Mutating a minibinder against bacterioferritin

A methionine on one of the target's helices lies at the center of this binding site, with more methionines nearby and charged side chains around the rim. The target is bacterioferritin, an iron-storage protein, from Rikenellaceae, and the binder was a 65-residue design that met it with two helices. All structures and binding outcomes here came from a model, and none was measured.

Target sequence: MEEKSQNKFQESIDLLNDAIAKEIATSMQYMYFHVRFEDAGYEYLSRMMRQISIAEMHHIEEFSERIMYLQGDVDMNPAFKTRQIHDVQEGLKFCMELEANTIESYNMASRTASEHKDAVTHKLFQDTIVEEEQHHDLFRTELQNFIDYGPKEYLLMQSIAGSKANSKKAGHPEMYKEED

Starting binder: NLTKRDLELMIKVIQELIEESEEEAKKGSSPKTAVMIKFLEPQLPVLKEMLEEVKEEEEEEEEEE

Modelled complex:
Amino acid sequence: MEEKSQNKFQESIDLLNDAIAKEIATSMQYMYFHVRFEDAGYEYLSRMMRQISIAEMHHIEEFSERIMYLQGDVDMNPAFKTRQIHDVQEGLKFCMELEANTIESYNMASRTASEHKDAVTHKLFQDTIVEEEQHHDLFRTELQNFIDYGPKEYLLMQSIAGSKANSKKAGHPEMYKEED
Amino acid sequence: NLTKRDLELMIKVIQELIEESEEEAKKGSSPKTAVMIKFLEPQLPVLKEMLEEVKEEEEEEEEEE
Repeated sequence: MEEKSQNKFQESIDLLNDAIAKEIATSMQYMYFHVRFEDAGYEYLSRMMRQISIAEMHHIEEFSERIMYLQGDVDMNPAFKTRQIHDVQEGLKFCMELEANTIESYNMASRTASEHKDAVTHKLFQDTIVEEEQHHDLFRTELQNFIDYGPKEYLLMQSIAGSKANSKKAGHPEMYKEED
Repeated sequence: NLTKRDLELMIKVIQELIEESEEEAKKGSSPKTAVMIKFLEPQLPVLKEMLEEVKEEEEEEEEEE
């Protein structure tokens, strides 16, 4: 306990840098999907990926600001290389699983921060988990829609929504539900 | 790994985000804007180096034919 530590909150700083590494890698992964979906004309998926990628970038900002307040050093190295995934269904599954893994990691980080009596870092991870759960639910919903409608119908709806429908309403399932 | 087109599009989007962040900074300096730029700027040389490697591979294949 009486070890010579240069920073009382070094455990929190390490947790935050581990999180930043995941957020950098995740934001770049989602940017890759954004450009792939945009190029393919899947406008709703493209916009969703861009928005979530930017949200992850904001998490990097929040974690970095906390580290700087704690007088730590911010490390901007990604945790993994961007994966090239061409199949839409596989990509959605990968994103859903990536969010689930992040949620698990941040739950552990939140608990550790609390154990080291860092209430602000504990709360920061809690708030971030709420956002990651929303991302996970978005990927889960789109993956389920893909499965329910099949690749042809799902991707056609994505292409039509990009050319004709307001992007705010993901027109794929609701467009086809207006049948008798 | 990533294709030439993927890299070109990612570079374009990252450059656009940097420009947006710089314009927001002109309206009022913000620590959040500065961190965003600090995150995004290092990504460009990494992506550009990957793009050059892909271009060199394509040029070598064309010369061997």

Each variant was made from the best design so far, called the working design, and compared with it. Mutations always refer to the binder.

1. After F39L, the predicted interface was less stable. F39, in the binder's second helix, had rested against the target's I24, M76, I60 and the central methionine, M57. With leucine, the model could not place the binder reliably. Leucine is also hydrophobic, but it may be too small to span this patch as an aromatic ring does. F39 stayed.

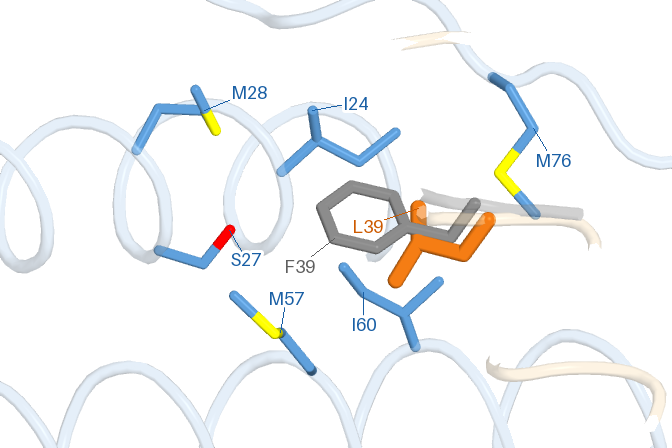
F39L near target I24, M57, I60 and M76, with the old side chain in gray, the new one in orange and target residues in blue. Here and below, any dashes link polar atoms that lie close in one sampled model; the text follows the consensus of the predictions, so the two can differ.

2. Q43M was classed as affinity-reducing in the prediction. Q43, a turn further along the second helix, had touched the target's M28. Pairing one methionine with another sounds reasonable, yet the variant had no dependable binding geometry. The glutamine's polar tip may matter, although its contact with M28 does not explain why. Q43 was retained.

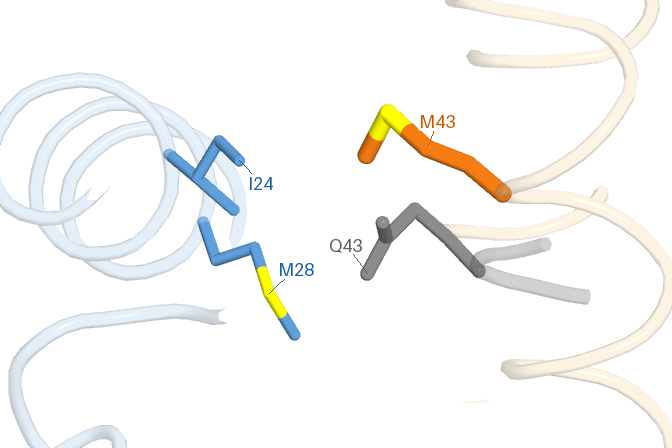
Q43M beside target I24 and M28.

3. With L9V, affinity was expected to decrease. L9, in the first helix, had lain against the target's V35 and D39, and the valine variant's placement was uncertain. Valine is shorter and less comfortable in a helix, so it could have weakened both the contact and the structure supporting it. L9 remained.

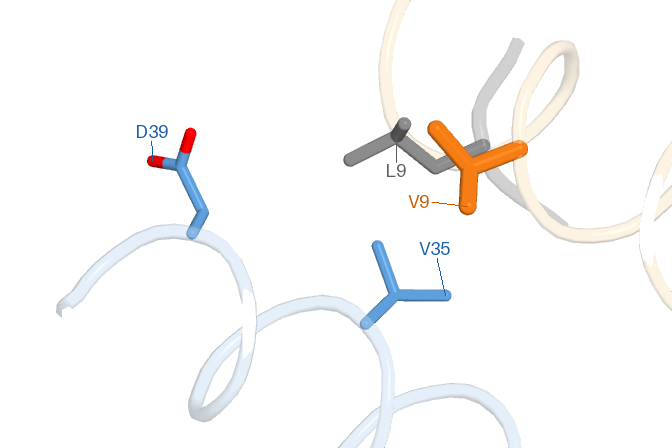
L9V beside target V35 and D39.

4. Relative to the working design, D6A seemed in the model to disfavor complex formation. D6, early in the first helix, had leaned on the target's Y32 and R36 and formed a salt bridge with that arginine. Alanine cannot pair with a charge, which probably contributed to the lack of a well-defined complex. The mutation was dropped.

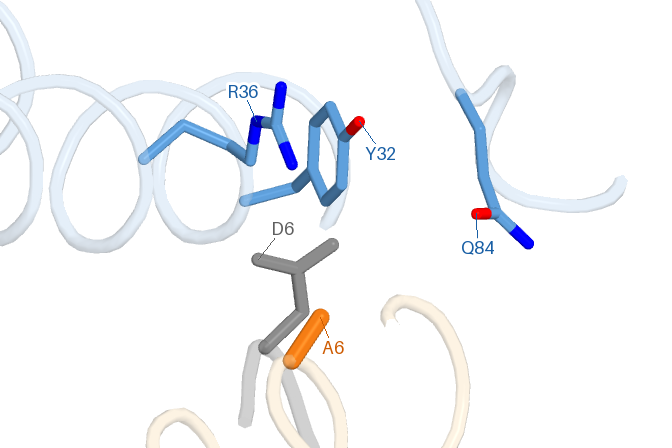
D6A near target Y32, R36 and Q84.

5. The complex bearing L17Y was predicted to be looser. L17, in the first helix, had fitted against the target's I54 and M57, while the tyrosine variant found no convincing position. A rigid ring with a hydroxyl may be awkward against these nonpolar side chains. Leucine was kept.

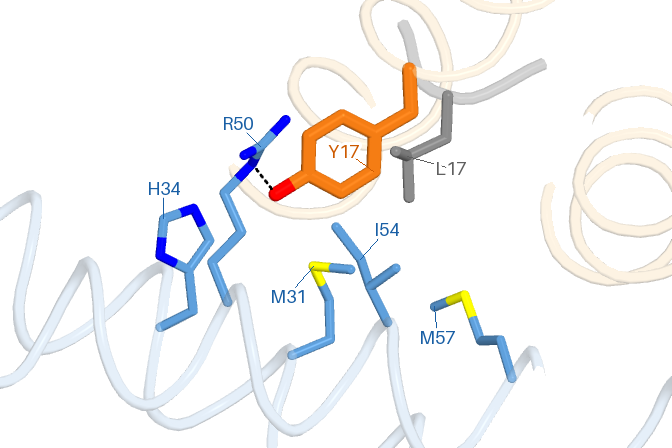
L17Y near target M31, H34, R50, I54 and M57.

6. Computed affinity also decreased following L17A, again without a trustworthy bound structure. Alanine probably could not reach the target's I54 and M57. With both a larger and a smaller residue faring worse, the position appeared to suit a medium-sized hydrophobic side chain. The starting sequence was still the working design.

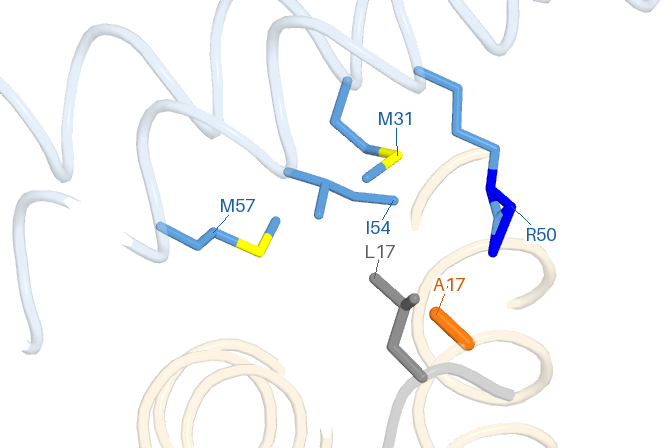
L17A near target M31, R50, I54 and M57.

7. After M36R, the modelled interface was more stable. The binder's M36, in the second helix, had touched the target's M57 and E61. Arginine gave up M57 but stayed against E61 and formed a salt bridge with it. Elsewhere, binder K32 gained contact with target E61 and binder L2 with target Q84, while binder L17 lost target I54. Matching the glutamate's charge was apparently worth more than the lost hydrophobic contact. M36R entered the working design.

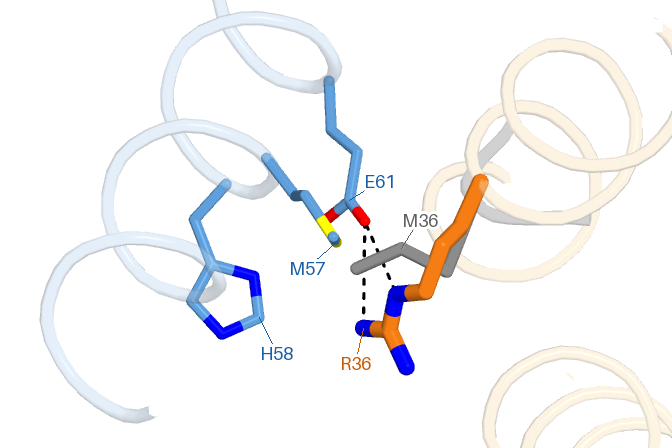
M36R beside target M57, H58 and E61.

8. The prediction classed D6W as strongly affinity-reducing. In place of the aspartate's contacts with the target's Y32 and R36, there was no arrangement the model could settle on. Tryptophan can stack against tyrosine or arginine, but here it removed the negative charge and may also have crowded the interface. It was discarded.

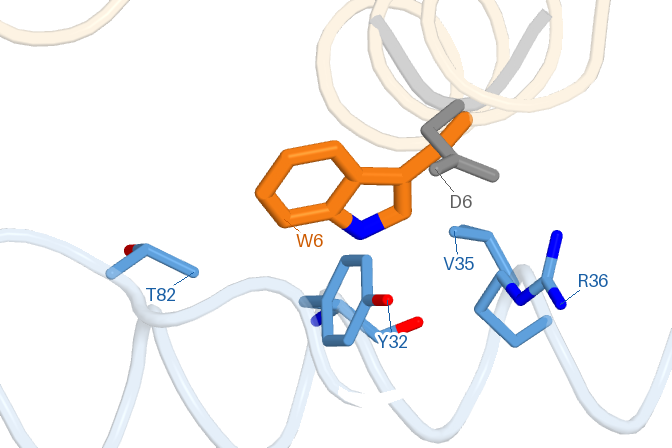
D6W near target Y32, V35, R36 and T82, with the variant laid onto the earlier design's pose.

9. With E64N, affinity was expected to stay about the same. This position, in the binder's acidic tail, made no lasting contact with the target as either glutamate or asparagine. Binder D6 lost its close packing against target R36, with no evident effect on the outcome. Removing a charge outside the interface seemed to matter little, and the mutation was not adopted.

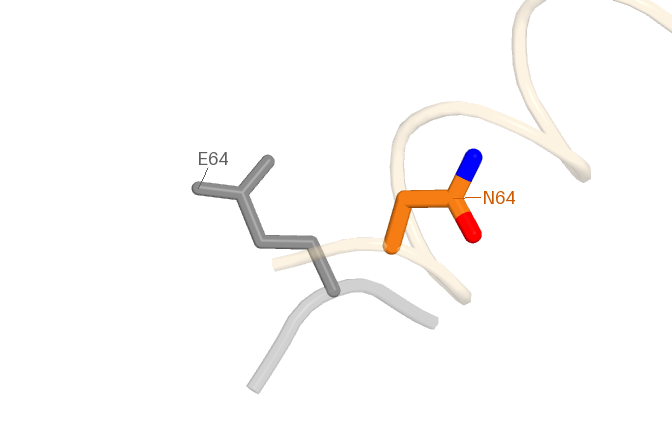
E64N, with the old binder laid onto the new pose and no target residue close enough to draw.

10. Compared with the working design, D6F was predicted to strongly disfavor complex formation. Phenylalanine, like tryptophan, left the binding mode unresolved. Every replacement tried at D6 had removed the charge that paired with the target's R36, and all had fared worse. The larger penalties for the aromatics suggested an added cost of bulk, although alanine had been tested on an earlier design. D6 stayed.

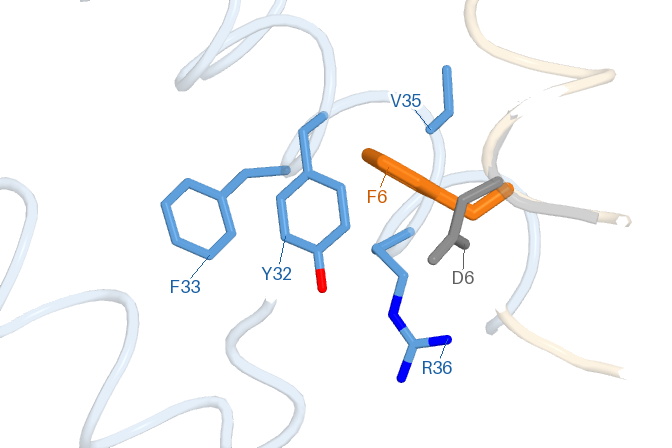
D6F near target Y32, F33, V35 and R36, with the variant laid onto the earlier design's pose.

11. The complex bearing E20D was likely looser, according to the model. E20, in the first helix, had formed a salt bridge with the target's R50 in the starting design, but only grazed it in the working design. Aspartate made no steady contact at all. Its shorter side chain may have held the charge too far away, though so faint a contact is only a partial explanation. E20 was retained.

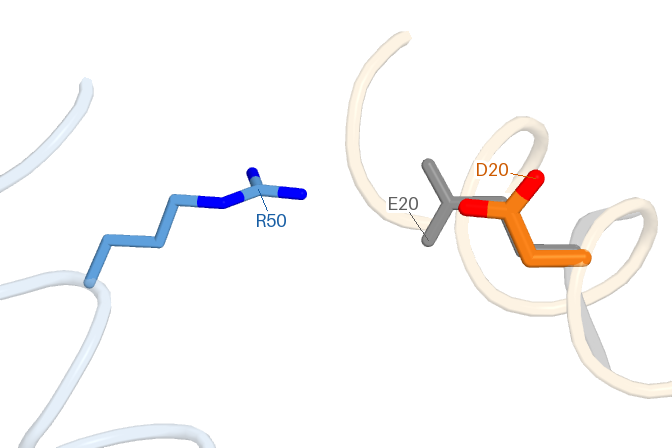
E20D near target R50.

12. Predicted affinity increased following V35I. The binder's V35, in the second helix, had touched only the target's E61. Isoleucine kept that contact and extended along the same target helix to S64, E65 and M68. The extra carbon probably filled unused space, since even polar residues offer nonpolar stretches to pack against. V35I joined M36R in the working design.

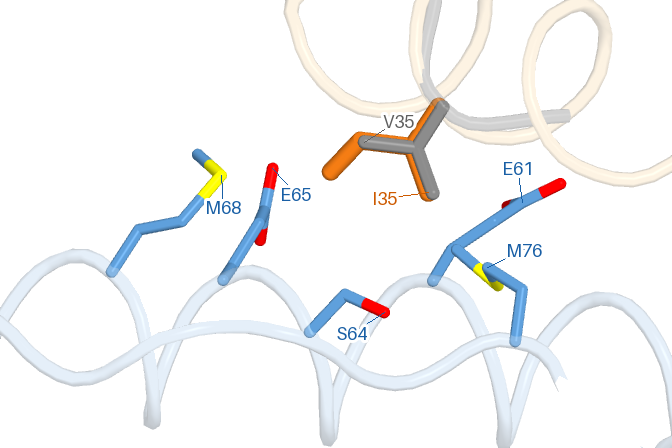
V35I near target E61, S64, E65, M68 and M76.

13. After Q43I, the computed interface was far less stable. The glutamine had rested on the target's M28, whereas the isoleucine variant could not be positioned with confidence. As with methionine, a nonpolar replacement fared worse, and branching near the backbone may have made the fit harder still. The mutation was set aside.

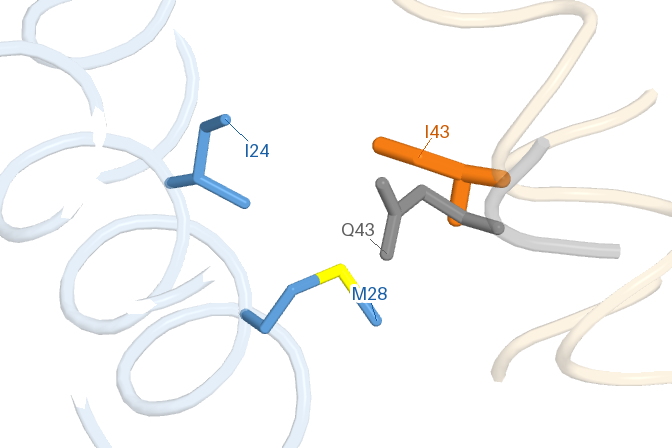
Q43I beside target I24 and M28.

14. P42R was classed as strongly affinity-enhancing by the model. P42, in the second helix, had made no persistent contact with the target. Arginine reached M76 in a target loop, and binder P31 gained contact with target E65. No new salt bridge appeared, so the long side chain seemed to contribute through packing. Removing a proline may also have steadied the helix, and this variant could not separate the two effects. P42R was carried forward.

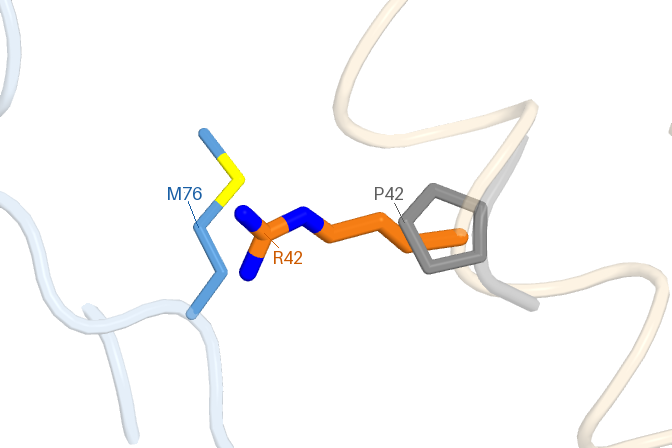
P42R beside target M76.

15. With P45E, expected affinity stayed about level. Neither proline nor glutamate at this second-helix position engaged the target consistently. Replacing a helical proline was evidently not enough in itself, at least where the new side chain found no partner. The working design kept P45.

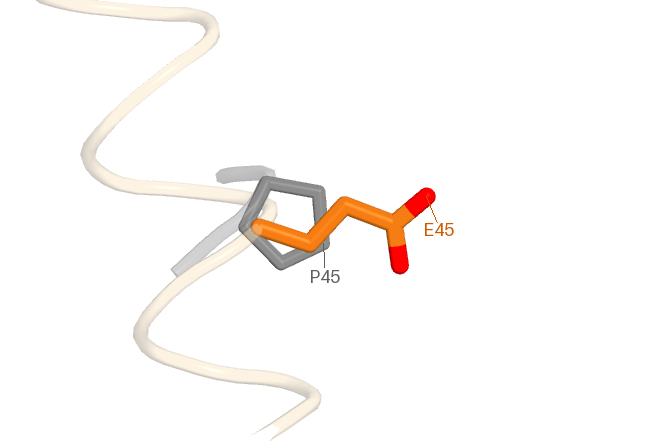
P45E, with no target residue close enough to draw.

16. Q43I, now on the working design containing P42R, again seemed to strongly disfavor the modelled complex. This time isoleucine could be seen touching the target's M28, as glutamine had. Binder L17 regained target I54, but binder L2 lost target Q84 and binder I14 lost target M28. Isoleucine may have shifted how the binder sat, although these changes do not fully explain so large a decline. Q43 stayed.

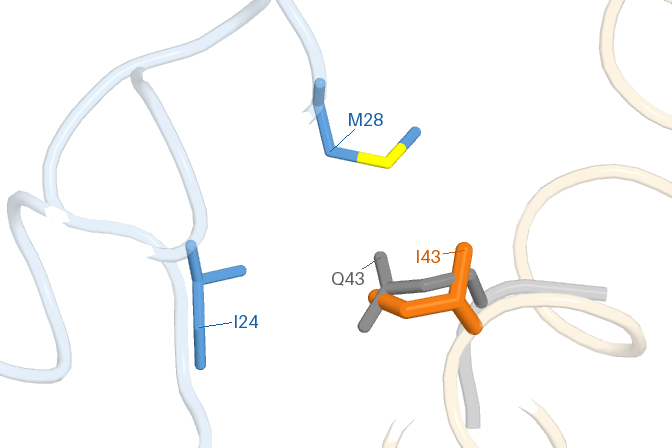
Q43I beside target I24 and M28.

The best design overall came from variant 14 and carried V35I, M36R and P42R. It was predicted to bind far better than the starting design, with a confidently modelled interface.

Final binder: NLTKRDLELMIKVIQELIEESEEEAKKGSSPKTAIRIKFLERQLPVLKEMLEEVKEEEEEEEEEE

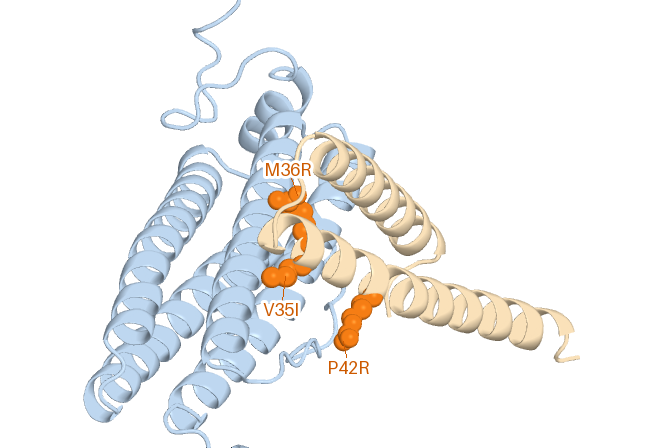
The whole final complex, with the target in pale blue, the binder in pale orange and the side chains that differ from the start as orange spheres.

For this target, the predictions favored well-fitted hydrophobic side chains at the center: an aromatic F39 against the target's I24, M57, I60 and M76, and leucines at binder positions 17 and 9, facing target M57 and V35 respectively. Binder M10 and V13 also covered target M31, but were never varied. At the rim, the predictions favored complementary charges, with binder D6 against target R36 and binder R36 against target E61. Greater reach was favored in isoleucine at binder position 35, along the target's E61, S64 and E65, and in arginine at position 42, against target M76. Glutamate was preferred to aspartate at position 20.

The changes to avoid, by the same predictions, were shrinking L9, L17 or F39, putting tyrosine at 17, exchanging D6 for an uncharged or bulky residue, and making Q43 hydrophobic despite the target methionine beside it. Mutations at positions 45 and 64, which had no steady contact with the target, made little predicted difference.